Target, a hemerythrin-like domain-containing protein from Campylobacterota: MIKEFMTEDHRACDNLYAPVEEAIGQGDFEKALELFTPFKEAMLKHFAMEEEVLFPKMEEFIGGGEGPTYVMRMEHAQIRSILDQMGEAITAKDKQKALGFGETFMIMTQQHNMKEEQILYTMAENLPLDKEKILHNMQEVKI

Starting design, a 63-residue minibinder: MTRADLRGVERLFERFESFGEDPLSPSELKIIARLLSAPHSTPEAFIREAARAYREIERERAQ

Computed backbone of the complex, before any changes:
């Protein structure tokens, strides 16, 4: 339910990224920027669903200190920074920088998503959360 | 990836499946946070570190 929905959203973001990387590699920066915009919006919405809805509800049970959700929030900040730098490189038509930030993005996101899919979403499925309400509220998040 | 590592990961996930009935303590949640903070170059490395986290949790509970 939460795990399946959020895992599918990870895959959807991956699918949006692939053609961005291809366009950068071809040197087609107008196309890369056109594709990058909705990809970045999808990533930011994914983070907002977690940070505004899912994580706060989990933190009612596991605490808001330096626990598992805190680590994921810190990684979101790192990934946001990489996304910003990638967008700047695409706008500047700097292929080497754009590909470099793209590689960093892929490595960080693959590890981040694995941790969420294997640990965080499993914890969320097994907490006494109102899962239907959480799913509804996440889909209503605006960025 | 060893058989013992796989059994450790399975037991860790069993602990998450019973989280509502037997929640992790603040110190155990810090063990999970450390697992999440560590870099993992491969899925095998993650599985090995997750099994280690389970053993650390069980050691703390035995005290």
């Amino acid at each position: 339910m939460i795990k399946e929905f959020m895992t599918e959203d990870h895959r959807a973001c991956d699918n949006l990224y692939a053609p961005v990387e291809e366009a950068i590699g071809q040197g087609d920066f107008e196309k890369a920027l056109e594709l990058f915009t909705p990809f970045k919006e999808a990533m930011l919405k994914h983070f907002a669903m977690e940070e505004e809805v899912l994580f706060p509800k989990m933190e009612e049970f596991i605490g808001g200190g330096e626990g598992p959700t805190y680590v994921m929030r810190m990684e979101h900040a790192q990934i946001r920074s990489i996304l910003d730098q990638m967008g700047e490189a695409i706008t500047a038509k700097d292929k080497q920088k754009a590909l470099g930030f793209g590689e960093t993005f892929m490595i960080m996101t693959q590890q981040h998503n694995m941790k969420e899919e294997q640990i965080l979403y499993t914890m969320a499925e097994n907490l006494p959360l109102d899962k239907e309400k959480i799913l509804h509220n996440m889909q209503e998040v605006k960025i | 990836m060893t058989r013992a590592d796989l059994r450790g990961v399975e037991r860790l996930f069993e602990r998450f499946e019973s989280f509502g009935e037997d929640p992790l303590s603040p110190s155990e949640l810090k063990i999970i946070a450390r697992l999440l903070s560590a870099p993992h170059s491969t899925p095998e490395a993650f599985i090995r570190e997750a099994a280690r986290a389970y053993r650390e949790i069980e050691r703390e509970r035995a005290q």

The site is mostly helical. The target's Ile62, Pro68, Val71, Met72, Met114, Ile119, Leu120, Met123 and Leu127 form a nonpolar surface, accompanied by polar residues such as Gln111, Lys115, Gln118, Thr122 and Asn126. The binder meets it with three helices and a loop. All structures and effects on binding here are computed, not measured, with each outcome judged from a structure prediction model's assessment of the interface.

## Variant 1: L36Y and H40Y

With L36Y and H40Y, computed binding falls far below that of the starting design. The binder's Leu36, on helix 2, nestles among target Pro68, Val71, Met72, Lys115, Ile119 and Leu120, while its loop residue His40 makes a backbone hydrogen bond to target Gln111. The variant cannot be placed reliably. Tyrosine may be too large and polar for the leucine's pocket, though the substitutions are not tested separately.

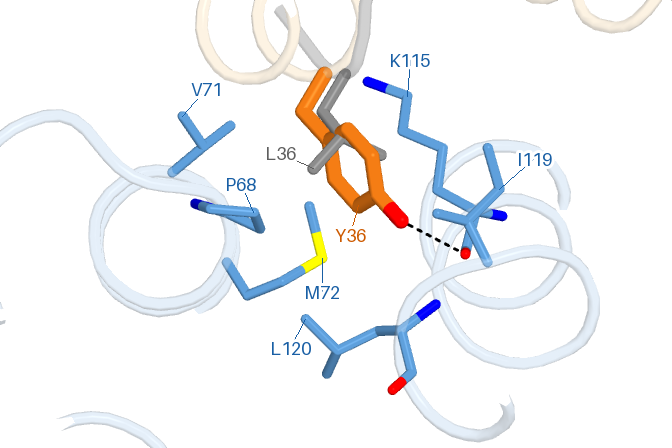
L36Y among target Pro68, Val71, Met72 and Ile119, with the old side chain gray, the new one orange and target residues blue. These views use one predicted model apiece and draw its polar contacts as dashes; the description keeps to bonds found in a majority of the models.

## Variant 2: F19Y

F19Y leaves computed binding about level. Either ring on binder helix 1 rests against target Ile62, Met123 and Leu127, so the added hydroxyl appears tolerated without being useful. The starting sequence remains the working design.

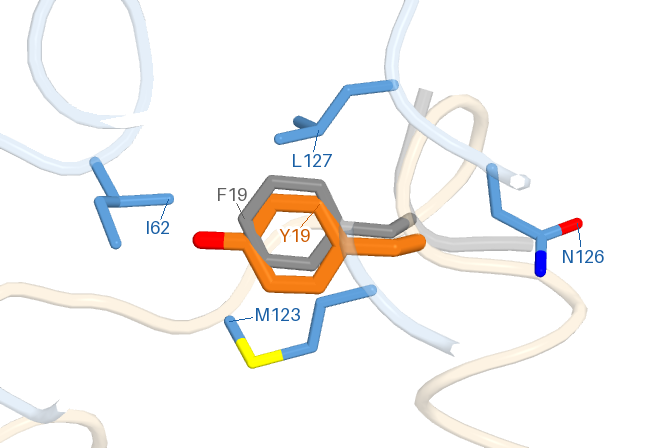
F19Y beside target Ile62, Met123, Asn126 and Leu127.

## Variant 3: F19R

The predicted effect of F19R is negative. The binder's Phe19 covers target Ile62, Met123 and Leu127, whereas the arginine variant has no dependable pose. This nonpolar patch probably suits an aromatic ring better than a flexible, charged chain.

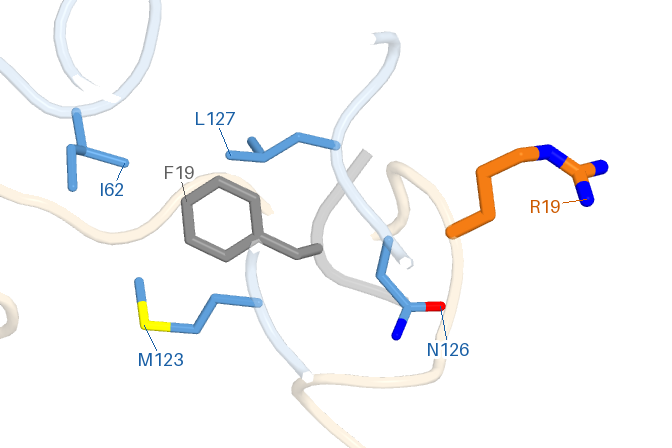
F19R laid onto the earlier design's pose, near target Ile62, Met123 and Leu127.

## Variant 4: L36E

L36E sends computed binding sharply down. The complex becomes too uncertain to assign new contacts, but in the leucine's place, glutamate would face target Pro68, Val71, Met72, Ile119 and Leu120. Burying a carboxylate there likely costs more than the target's nearby Lys115 could repay.

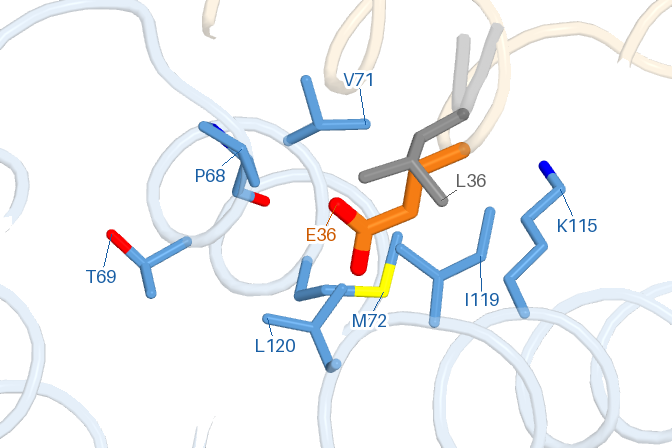
L36E overlaid on the earlier design's pose, among target Pro68, Met72, Lys115 and Ile119.

## Variant 5: E17Y and F46N

Together, E17Y and F46N have a strongly negative predicted effect. In the working design, Glu17 on helix 1 only grazes target Asn126, while Phe46 on helix 3 lies against target Met114 and Ile119. No trustworthy arrangement emerges for the variant. Losing the nonpolar ring is a plausible cause, although the tyrosine may contribute.

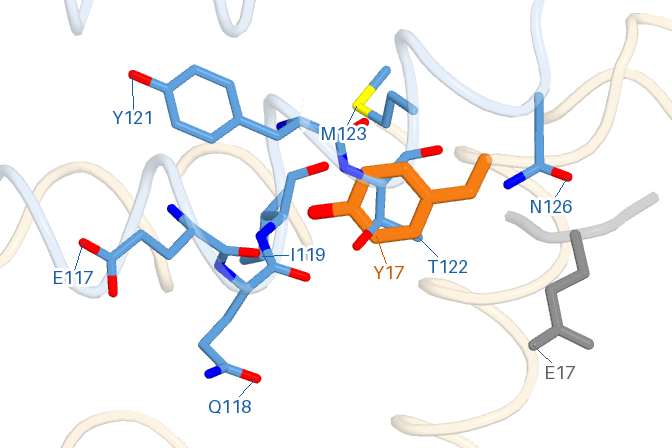
E17Y placed on the earlier design's pose, near target Tyr121, Thr122 and Asn126.

## Variant 6: I32A

Computed binding goes down with I32A. Ile32, on binder helix 2, leans on target Pro68, and with alanine the binder's placement is uncertain. A methyl group is probably too short to maintain contact with the proline ring.

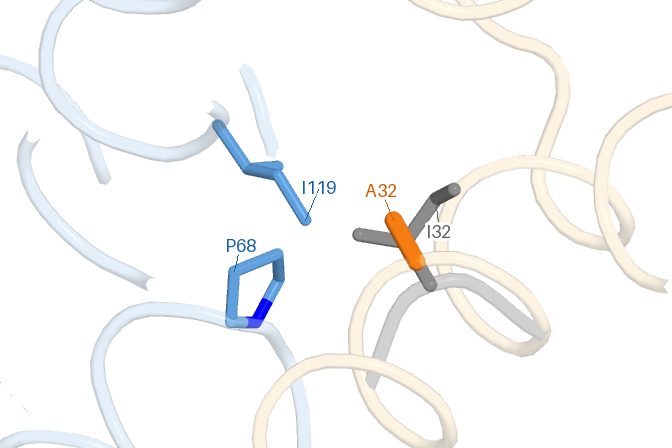
I32A with target Pro68 and Ile119.

## Variant 7: F16L

Computed binding goes up with F16L, which enters the working design. Phe16 on binder helix 1 contacts target Ile119, Thr122 and Met123, while leucine keeps only Ile119. The binder's Leu36 also loses its contact with target Leu120. These losses do not explain the gain, though a smaller nonpolar side chain may sit more comfortably against this target helix.

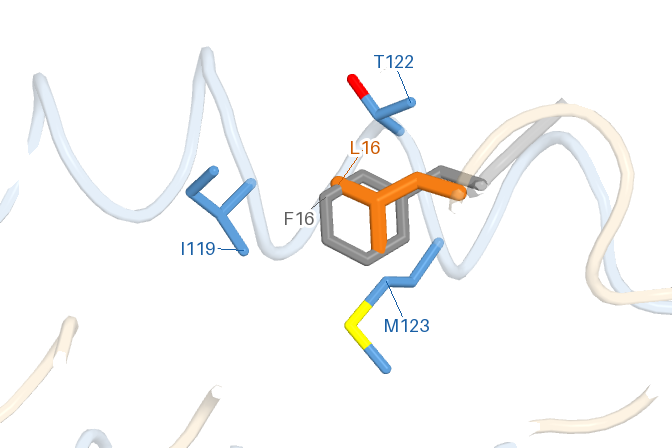
F16L facing target Ile119, Thr122 and Met123.

## Variant 8: F13H and F46Q

For F13H with F46Q, the predicted effect is negative, and neither is kept. On binder helix 1, Phe13 presses against target Gln118, which histidine merely brushes. The binder's Phe46 now spans target Met114, Gln118 and Ile119, but glutamine retains just Met114. Both substitutions trade a nonpolar ring for a more polar group that covers less of the target, so either could be responsible.

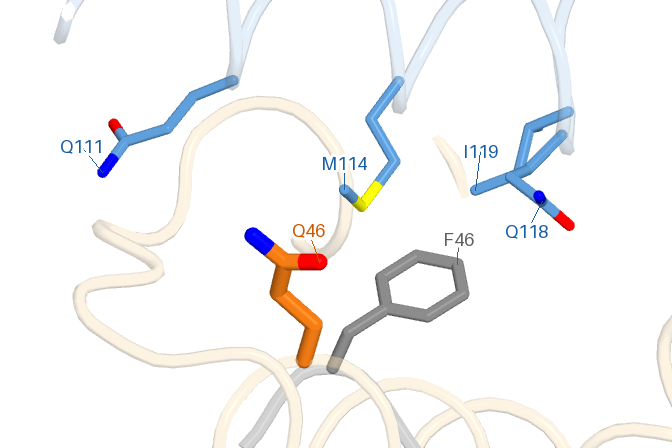
F46Q near target Gln111, Met114, Gln118 and Ile119.

## Variant 9: A33L and L36I

A33L and L36I bring computed binding steeply down. On binder helix 2, Ala33 sits close against target Gly67 and Pro68, and Leu36 fills the adjoining pocket. The variant's contacts cannot be predicted with confidence. Leucine may crowd the alanine's position, or isoleucine, which branches nearer the backbone, may fit the pocket poorly despite being nonpolar.

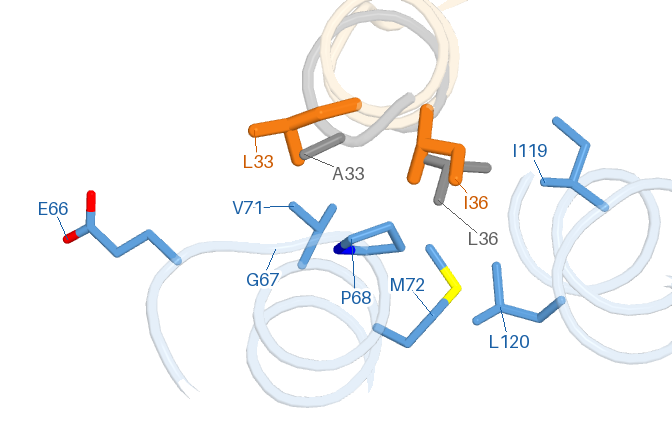
A33L and L36I with target Gly67, Pro68, Val71, Met72 and Ile119.

## Variant 10: H40S and S41P

H40S and S41P have a positive predicted effect, and both carry forward. Before the change, His40 in the binder's loop lies against target Met114 and Lys115. Serine instead makes a backbone hydrogen bond to target Gln111, as histidine does in the starting design. Binder position 41 only skims Gln111 as either serine or proline. Proline restricts the backbone and may steady the loop, but the gain belongs to the pair.

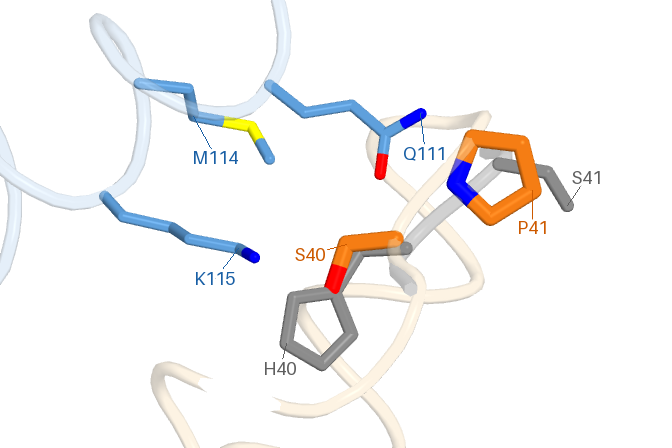
H40S and S41P beside target Gln111, Met114 and Lys115.

## Variant 11: E17L and S37M

Pairing E17L with S37M lowers computed binding, so the working design stands. Binder position 17 stays at the fringe of target Thr122 and Asn126. On binder helix 2, Ser37 scarcely reaches target Val71 and Lys115, while methionine settles onto Val71. The added nonpolar contact looks favorable in itself, and the contacts leave the decline unexplained.

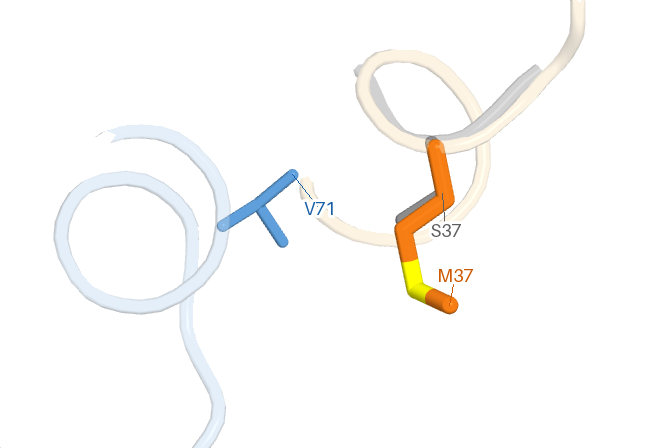
S37M next to target Val71.

## Variant 12: L12F and A33V

The predicted effect of L12F plus A33V is negative. On binder helix 1, Phe12 gains a fuller contact with target Ile119 than leucine has, and on helix 2, Val33 keeps alanine's contacts with target Gly67 and Pro68. Binder Leu36 regains target Leu120, but backbone hydrogen bonds from binder Ala38 to target Lys115 and from binder Ser40 to target Gln111 disappear. Extra bulk at either position may shift the binder enough to break them.

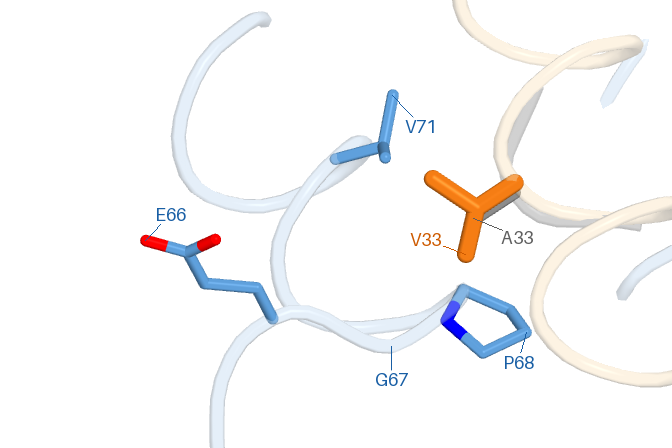
A33V against target Glu66, Gly67, Pro68 and Val71.

## Variant 13: V9Y and F13I

V9Y and F13I raise computed binding, and both join the working design. On binder helix 1, Val9 has no consistent partner, whereas tyrosine hydrogen bonds to target Gln118. A turn away, Ile13 gives up phenylalanine's packing against Gln118 and only lightly meets that residue and target Ile119 and Thr122.

Elsewhere, binder Leu36 and Phe46 gain contacts with target Leu120 and Lys115, respectively, and binder Ala38 loses its backbone bond to Lys115. The smaller isoleucine may make room for tyrosine to reach the glutamine's amide, though their separate contributions are unknown.

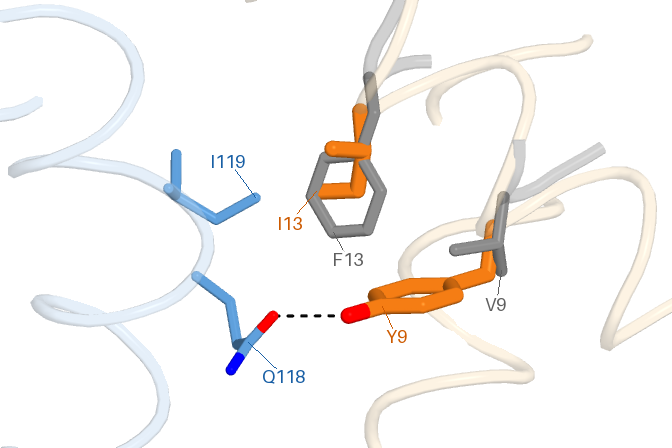
V9Y and F13I near target Gln118 and Ile119.

## Variant 14: L16Y

L16Y has a large negative predicted effect. The binder's Leu16 now touches target Ile119 and Met123, and tyrosine adds Thr122. Binder Ala38 recovers its bond to target Lys115, but binder Phe19 and Leu36 lose target Ile62 and Leu120, respectively. The ring may push neighboring side chains out of place, consistent with leucine also outranking phenylalanine here.

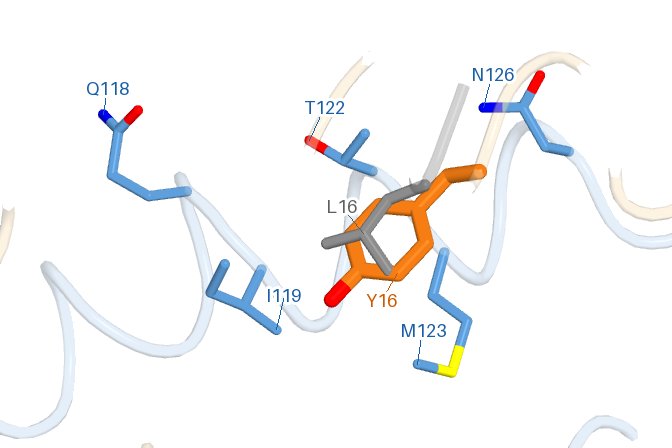
L16Y facing target Ile119, Thr122 and Met123.

## Variant 15: G20Q and F46H

Computed binding is essentially unchanged by G20Q and F46H, and neither carries forward. The binder's Gly20 forms a backbone-to-backbone hydrogen bond with target Asn126. Glutamine also bonds to that backbone and reaches target Pro128. Binder His46 preserves phenylalanine's packing against target Met114, Lys115 and Ile119, and hydrogen bonds to Gln118.

Binder Glu17 gains contact with target Asn126 and binder Ala38 bonds to target Lys115, while binder Leu36 loses target Leu120. The new polar bonds may only repay the cost of displacing water, or the substitutions may offset each other.

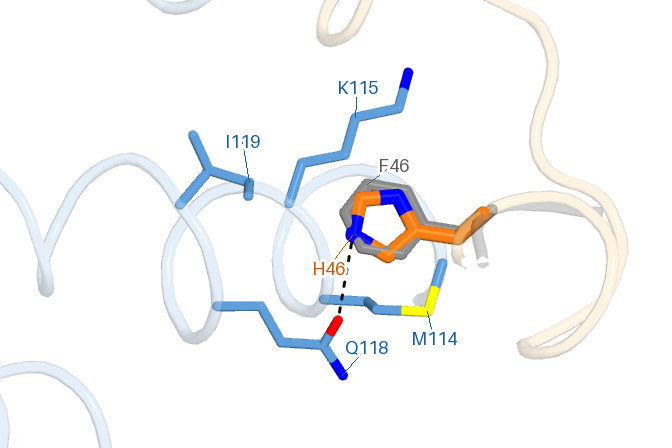
F46H among target Met114, Lys115, Gln118 and Ile119.

## Variant 16: L16M and P41E

With L16M and P41E, computed binding goes down, and the working design is retained. Binder Met16 keeps leucine's contact with target Ile119 but exchanges Met123 for Thr122. Binder position 41 remains marginal to target Gln111, while binder Leu35 and Phe46 lose target Ile119 and Lys115, respectively. Methionine's longer reach, a loop loosened by losing proline, or both could account for the result.

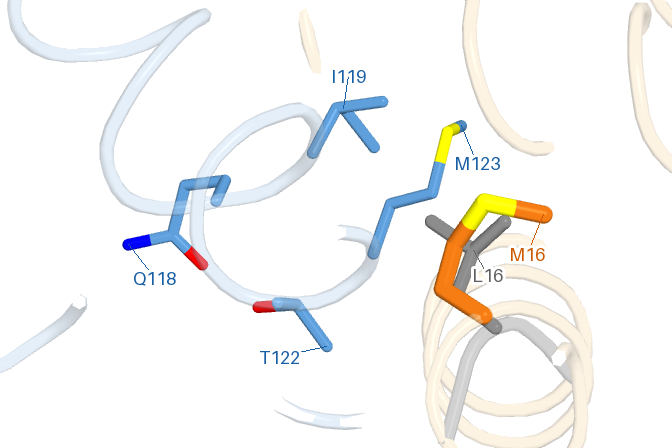
L16M beside target Gln118, Ile119, Thr122 and Met123.

## The final design and what the target wants

The best design overall carries V9Y, F13I, F16L, H40S and S41P: MTRADLRGYERLIERLESFGEDPLSPSELKIIARLLSAPSPTPEAFIREAARAYREIERERAQ

Its computed binding is far above that of the starting design, and its interface is predicted with confidence.

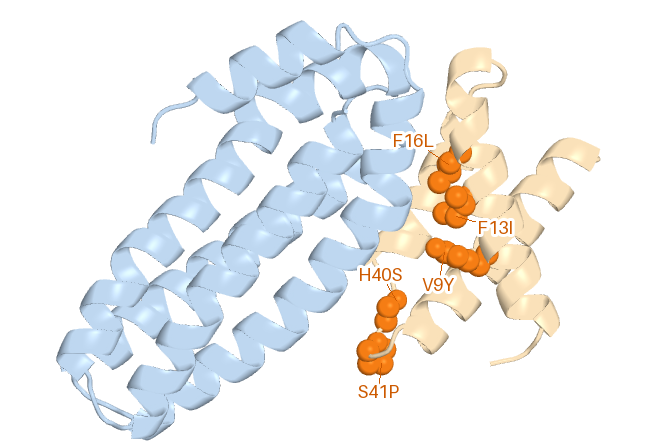
The whole final complex, with the target pale blue, the binder pale orange and side chains that differ from the start as orange spheres.

The predictions favor a nonpolar binding face with carefully sized side chains. On binder helix 2, Leu36 fills the pocket around target Pro68, Val71, Met72, Ile119 and Leu120, and makes a backbone hydrogen bond to Lys115. Every variant replacing it ranks far lower, although only glutamate is tested alone. Binder Leu29, Ile32 and Ala33 gather around target Pro68, and binder Leu35 meets target Ile119. Position 32 appears to need bulk, while position 33 seems best kept small, judging from paired substitutions.

On binder helix 1, position 19 favors phenylalanine or tyrosine over target Ile62, Met123 and Leu127. Position 16 favors leucine over phenylalanine, tyrosine and, less certainly, methionine, all of which extend to target Thr122. On binder helix 3, position 46 seems to suit a ring against target Met114 and Ile119, since the histidine variant holds level while those containing asparagine or glutamine decline, each alongside another substitution.

At the polar margin, the predictions favor binder Tyr9 with Ile13 near target Gln118, and binder Ser40 with Pro41 near target Gln111. They argue against the charged side chains tried at binder positions 19 and 36, against an aromatic ring at 16, and against adding bulk merely to touch more of the target.